Our target is a LexA repressor DNA-binding domain-containing protein from Myxococcaceae.

Here is its sequence: MNCQRPLPEHGPSGGAPTGRQLEVLAYVHAYKQANEMAPSARELCTRFGWSSLNAAWDHLSRLEQLRLLTRRAKAARSLRLTESGKALAQAYLSAHPEVLHG

And here is the starting nanobody, numbered sequentially along the chain: EVQLVESGGRLVRTGGSLRLSCAASGRTFSIDTMGWFRQAPGKEREVVAAISVINGNTWHADFVKGRFTISRDNAKNTVYLQMNSLKPEDTAVYYCAALVRDSSTDRYYFYWGQGTQVTVSS

The predicted pose of the binder on its target:
């Protein structure tokens, strides 16, 4: 039997994401699938009704702490989902397709 | 806590069929979504199919293109993956997974089974 080391039972370290955090993650995932590039922070603000780019960066920083995505500093559209992030995003999207429409 | 136990993985020839089963136990009333992921050696784990416990919607990855079908039985604690027209590229460890929502905190937890090996020979 070729056993791979399993992923954590409760998902990412540092706690479990909220529904809002999963909504953001799922939107990033779907946006990348549809556009072959990551959304910008400004596009996230537009989609989620946030008043500032700092709000977008705060949400993204929390997702980074949860190890659900990564990004390169000062690189626009550099968001990448981790293996755990893709799993969570896709599972959430399958149950919550309304994420794509707001 | 939710525990997931997969079964049904084995060696089959190209063109063959298999059905994988996954039984969920523990605090199953909080399950939002169940699904199947797979991981081949040296590759990232990828989603194969998912089914919403909330509304019954299913989703299947493009690379299985109608060859695989996810379903859930009336007990709602067991999901299946029917795999037809198997190819060597389908060789992987298949993992059952569950997305669980804690309604009191609105936090989501993701649980994996230990996996079941599917090997498709030429």

Every structure and every verdict on binding is a computed prediction, with nothing measured.

We begin with S52K, in the binder's CDR2, where the serine rests against target A95. The edit is predicted to be tolerated, with no real gain, so the starting design remains our template, the best design so far. The lysine hydrogen-bonds to target H96 and the pose shifts: binder W59 picks up target S94, while binder T33 loses target A91. These gains and losses may simply cancel.

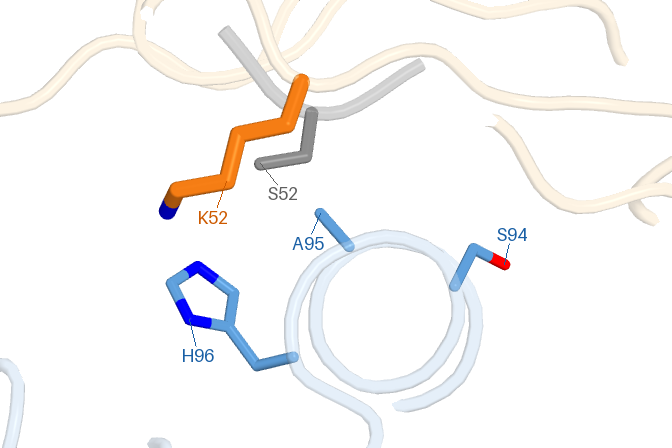
S52K beside target S94, A95 and H96, with the old side chain in gray, the new one in orange and the target's residues in blue. The close-ups each come from a single predicted structure, whose polar contacts are dashed; the discussion ignores those that don't recur across predictions.

Now to CDR3 and F110Y. The phenylalanine lies on a nonpolar helical patch of the target, made of A87, L88 and A91. Adding the hydroxyl is predicted to be harmful. Tyrosine keeps only L88, and binder R45 loses its backbone hydrogen bond to target E83. A longer ring with a polar tip probably fits this patch poorly.

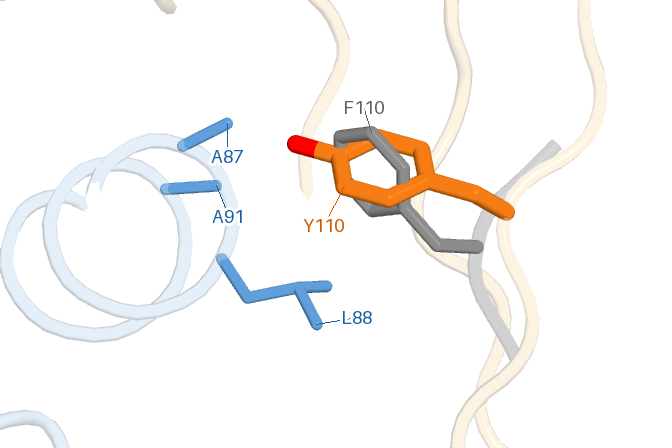
F110Y with target A87, L88 and A91.

Next is R107I, also in CDR3. The arginine leans on target A16 and hydrogen-bonds to its backbone, while sitting near the like charge of target R62. The prediction is that this edit is damaging. Isoleucine still touches A16, but that hydrogen bond goes, as does the one from binder R45 to target E83. Relief from charge repulsion seems insufficient to pay for the losses.

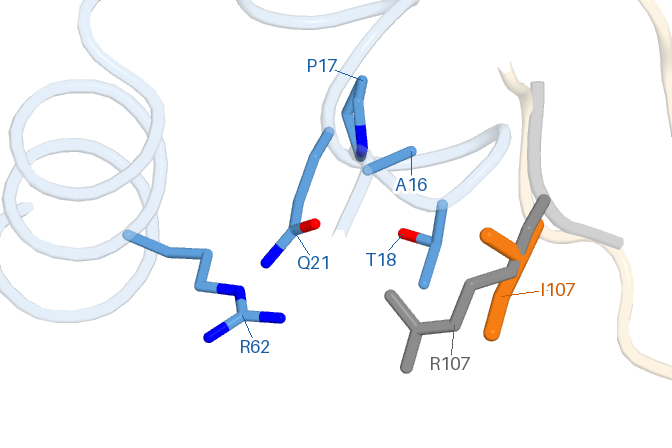
R107I among target A16, P17, T18, Q21 and R62.

One residue back, we have D106H. The aspartate pairs its backbone with that of target G19 and makes a further hydrogen bond to the G19 backbone. Histidine here is predicted to be harmful. Those bonds disappear, and the new residue only grazes target P17, T18 and G19. The bulkier ring may keep the loop from settling against the target's main chain.

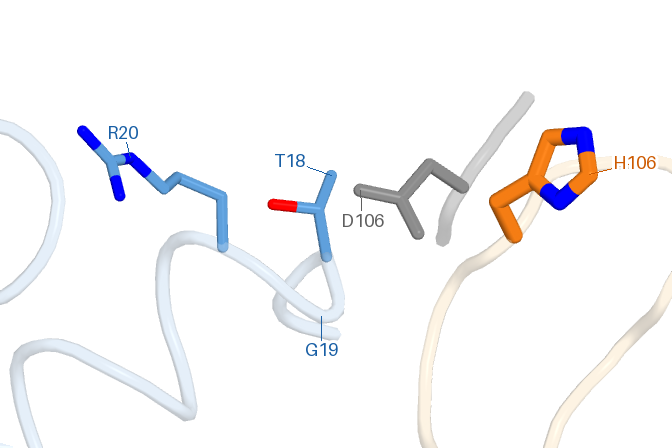
D106H next to target T18, G19 and R20.

The following variant combines D32N, D106N and R107V. In the template, D32 of CDR1 hydrogen-bonds to target H96, while D106 and R107 bond to the target backbone at G19 and A16. Together the edits are predicted to be severely damaging. The variant cannot be placed reliably on the target, so we have no new contacts to read. Disturbing several polar anchors at once may be too much, but no single edit can be blamed.

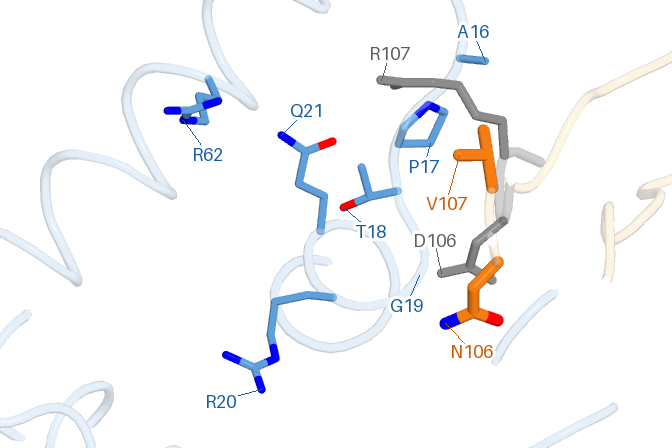
R107V and D106N with the target stretch from A16 to Q21, and target R62.

What about L99Y? This CDR3 leucine nestles against A91 and Y92 on the target helix. The edit is predicted to be very harmful. Again there is no trustworthy pose, so the contacts cannot tell us why. One reasonable guess is that leucine fills a snug space with no room for a rigid ring and its hydroxyl.

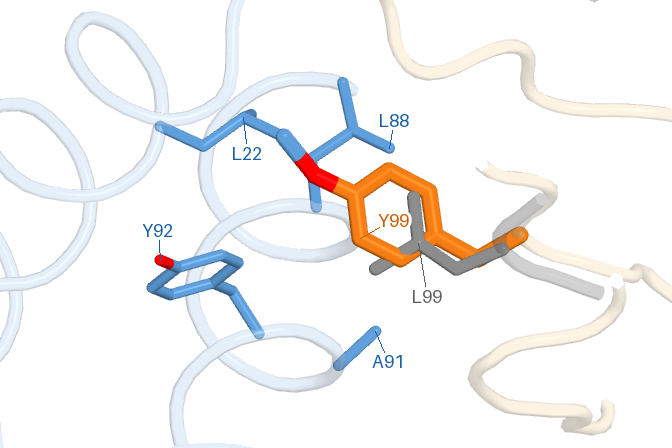
L99Y with target L22, L88, A91 and Y92.

Still working from the starting design, we come to F110V, which puts a short, branched side chain where the ring covers target A87, L88 and A91. Valine is predicted to be damaging. It holds on to L88 alone. Although suitably nonpolar, it probably lacks the reach to span the patch.

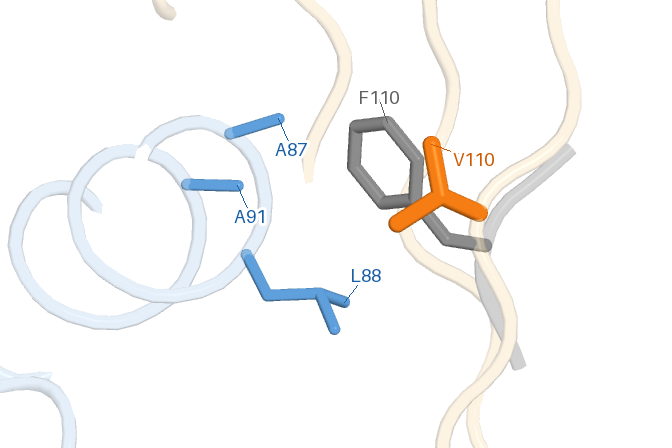
F110V facing target A87, L88 and A91.

F110S replaces the same ring, on the same nonpolar patch, with a small polar group. This variant's edit is predicted to be harmful. Serine makes only glancing contact with target H10 and L88, which suggests that it leaves the patch largely uncovered and supplies nothing in exchange.

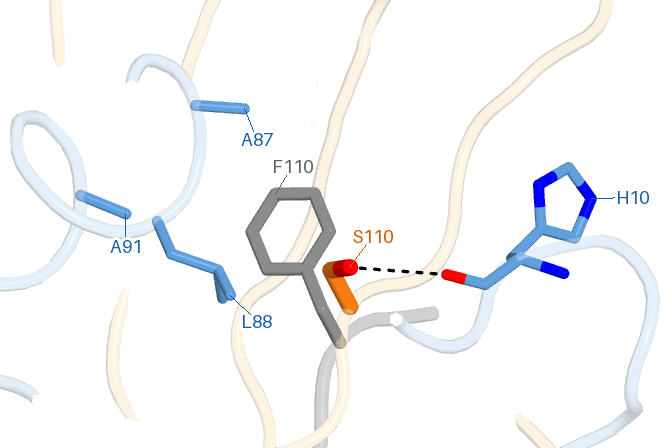
F110S with target H10, A87, L88 and A91.

With F110L, a flexible aliphatic side chain takes the ring's place over target A87, L88 and A91. Leucine is predicted to be advantageous, and this variant becomes the template. It keeps A87 and L88, gives up A91, and neighbouring binder Y109 gains a contact with target P12. Leucine likely reaches farther than valine while fitting more easily than a ring. Touching more residues, then, need not mean a better fit.

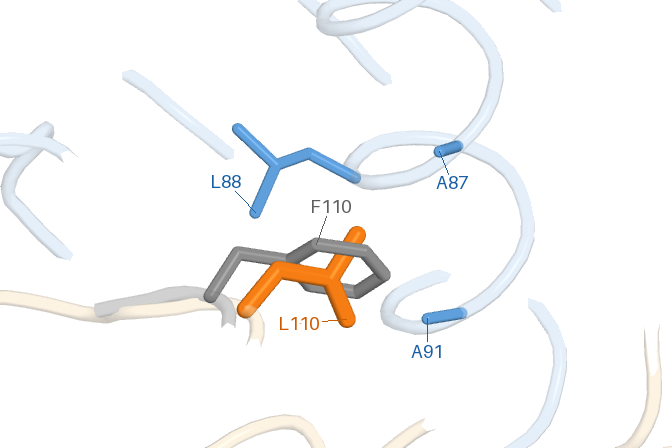
F110L alongside target A87, L88 and A91.

On this new template comes T105D, at a CDR3 position with no lasting contact to the target. It is predicted to be harmless but brings no benefit, and it is not carried forward. The aspartate finds no partner either. Binder D106 loses a hydrogen bond to target G19, and binder Y109 lets go of target P12, so those particular contacts appear not to be decisive.

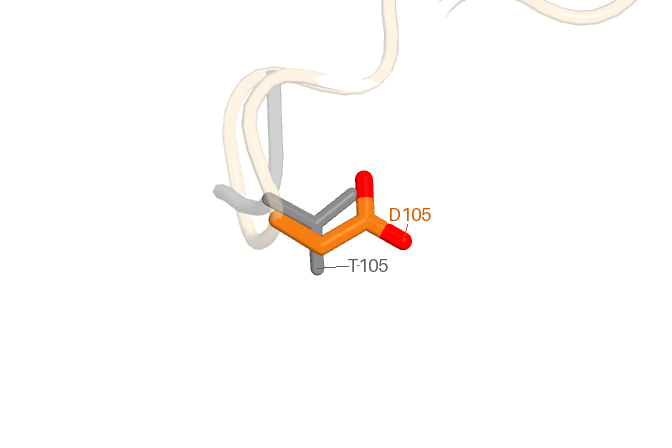
T105D, with no target residue near enough to be drawn.

L110A trims the leucine that sits on target A87 and L88 down to a methyl group. This is predicted to be highly damaging, and the template keeps its leucine. The pose shifts, the alanine merely brushes target P6 and L7, and binder Y109 loses target P12. As with valine and serine, the likely trouble is too little nonpolar bulk to cover the helix.

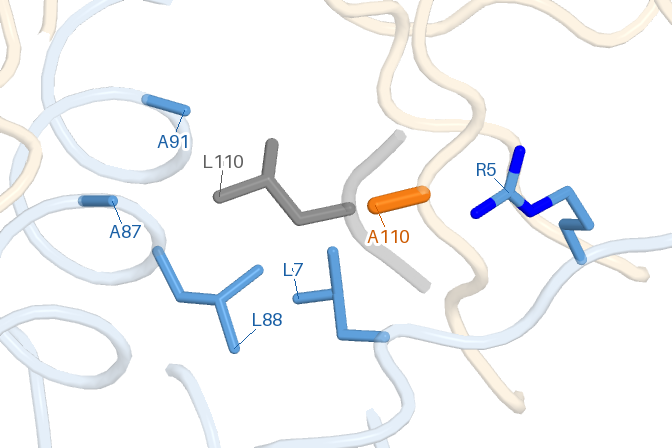
L110A with target R5, L7, A87, L88 and A91.

Now a variant with an edit in each CDR: T33V, S52K and R107T. In the template, T33 only skims target A91 and A95, and S52 rests on A95. R107 touches target A16 and T18 and bonds to the A16 backbone. The combination is predicted to be helpful, and all three edits enter the template.

In a shifted pose, V33 and K52 both contact target A95, K52 hydrogen-bonds to target H96, and T107 lies along target A16, P17 and T18 without the arginine's hydrogen bond. Target Q90 changes partners, leaving binder W59 to press against framework F37 and hydrogen-bond to the backbone of V47. Since S52K alone was neutral on the earlier template, the gain may come from the other edits or from their acting together; we cannot separate them.

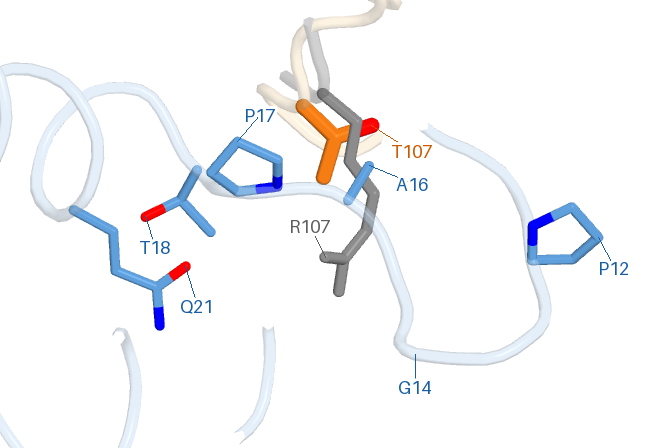
R107T with target P12, G14, A16, P17, T18 and Q21.

In CDR2 we turn to W59H, where the tryptophan now sits against target S94. The smaller ring is predicted to be advantageous, so it joins the template. Histidine touches the same S94, and the pose shifts again. The contacts do not explain the gain, though a compact, more polar ring might be a more comfortable neighbour for a serine.

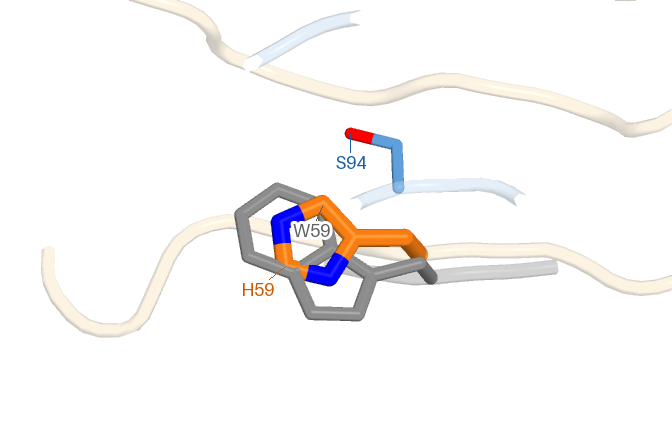
W59H beside target S94.

I54S changes a CDR2 isoleucine that has no consistent contact with the target. The swap is predicted to be tolerated, making essentially no difference, and the template stays as it is. Serine does not engage the target either, so this position presumably lies outside the working interface.

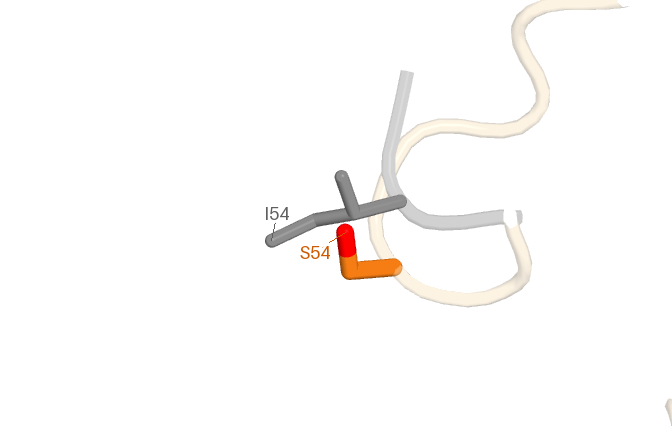
I54S, with no target residue within drawing distance.

Consider V33A, K52S and H59W together. V33 now only grazes target A91 and A95, K52 contacts A95 and bonds to target H96, and H59 rests on target S94. This set is predicted to be strongly harmful, and it is left behind.

A33 and S52 make only faint contact, and as the pose shifts, W59 takes target Q90 back from binder F37 and V47. Binder D32 regains its bond to target H96, and binder R45 returns to target E83, evidently without making up the difference. This resembles the starting arrangement, which suggests that positions 33, 52 and 59 as a group influence how the nanobody sits on the helix.

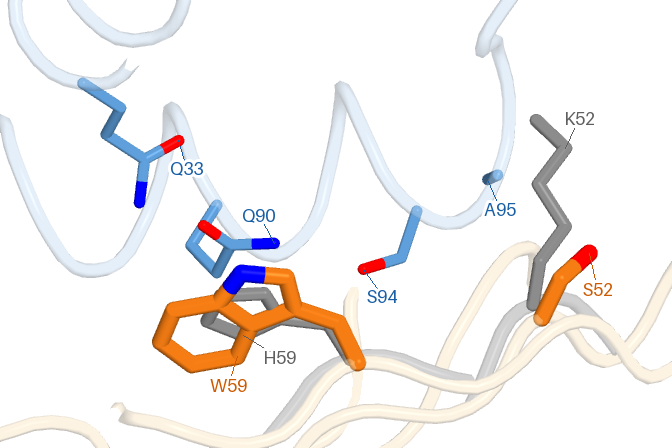
K52S and H59W, with the old binder laid onto the new pose, near target Q33, Q90, S94 and A95.

Then we have D32Q, K52F and Y108F. D32 lightly touches target H96, while K52 bonds to H96 and leans on target A95. Y108, in CDR3, pairs backbones with target P17 and fits against target T18, G19, L22 and Y92. The edits are predicted to be very damaging, and the template is unchanged. No dependable pose emerges. Losing the lysine's hydrogen bond or the tyrosine's hydroxyl could matter, but this variant isolates neither.

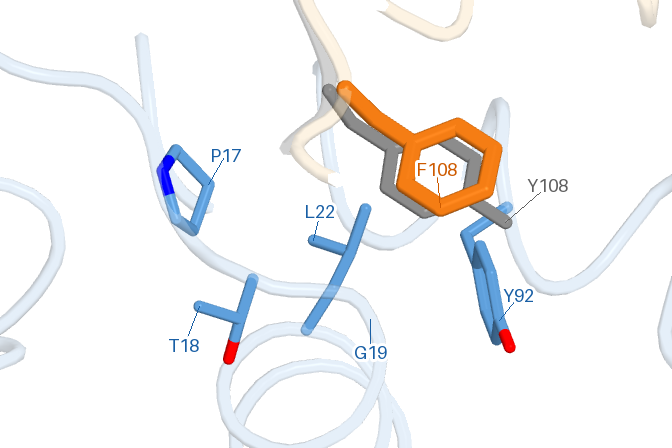
Y108F, with the variant laid onto the earlier design's pose, among target P17, T18, G19, L22 and Y92.

The best design overall is therefore the template reached with W59H. It carries T33V, S52K, W59H, R107T and F110L, and it is predicted to bind far better than the start, with a confidently modelled interface.

Here is its sequence: EVQLVESGGRLVRTGGSLRLSCAASGRTFSIDVMGWFRQAPGKEREVVAAIKVINGNTHHADFVKGRFTISRDNAKNTVYLQMNSLKPEDTAVYYCAALVRDSSTDTYYLYWGQGTQVTVSS

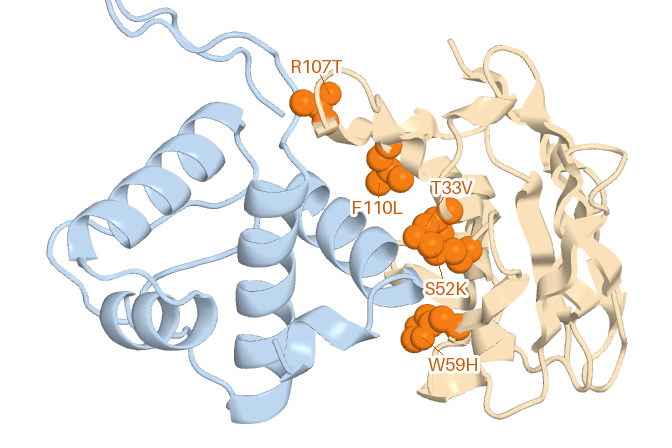
The whole final complex, with the target in pale blue, the binder in pale orange and the side chains that differ from the start as orange spheres.

So what does this target want from a binder? On its helical patch of A87, L88, A91 and Y92, the predictions favor medium-sized nonpolar side chains, with leucine at both binder 99 and 110. They argue against tyrosine at either position, and against shrinking 110 to valine, serine or alanine.

Along target A16 to G19, they favor a CDR3 that pairs backbone with backbone through D106 and Y108, with the tyrosine also reaching target L22 and Y92, and binder Y109 resting on A16. Histidine at 106 and isoleucine at 107 are best avoided, while threonine at 107 has support only in combination.

Around target S94, A95 and H96, the predictions favor histidine over tryptophan at binder 59 and, alongside V33 and T107, a lysine at 52 that can reach H96. The framework completes the modelled interface: binder F37 and W112 cover target A87, F37 and V47 hold target Q90, and E44 forms a salt bridge with target K86, although no edit tests these residues. Binder positions 54 and 105 seem to offer little, whereas changing several hydrogen-bonding residues at once, across CDR3 and the other loops, is predicted to put the whole pose at risk.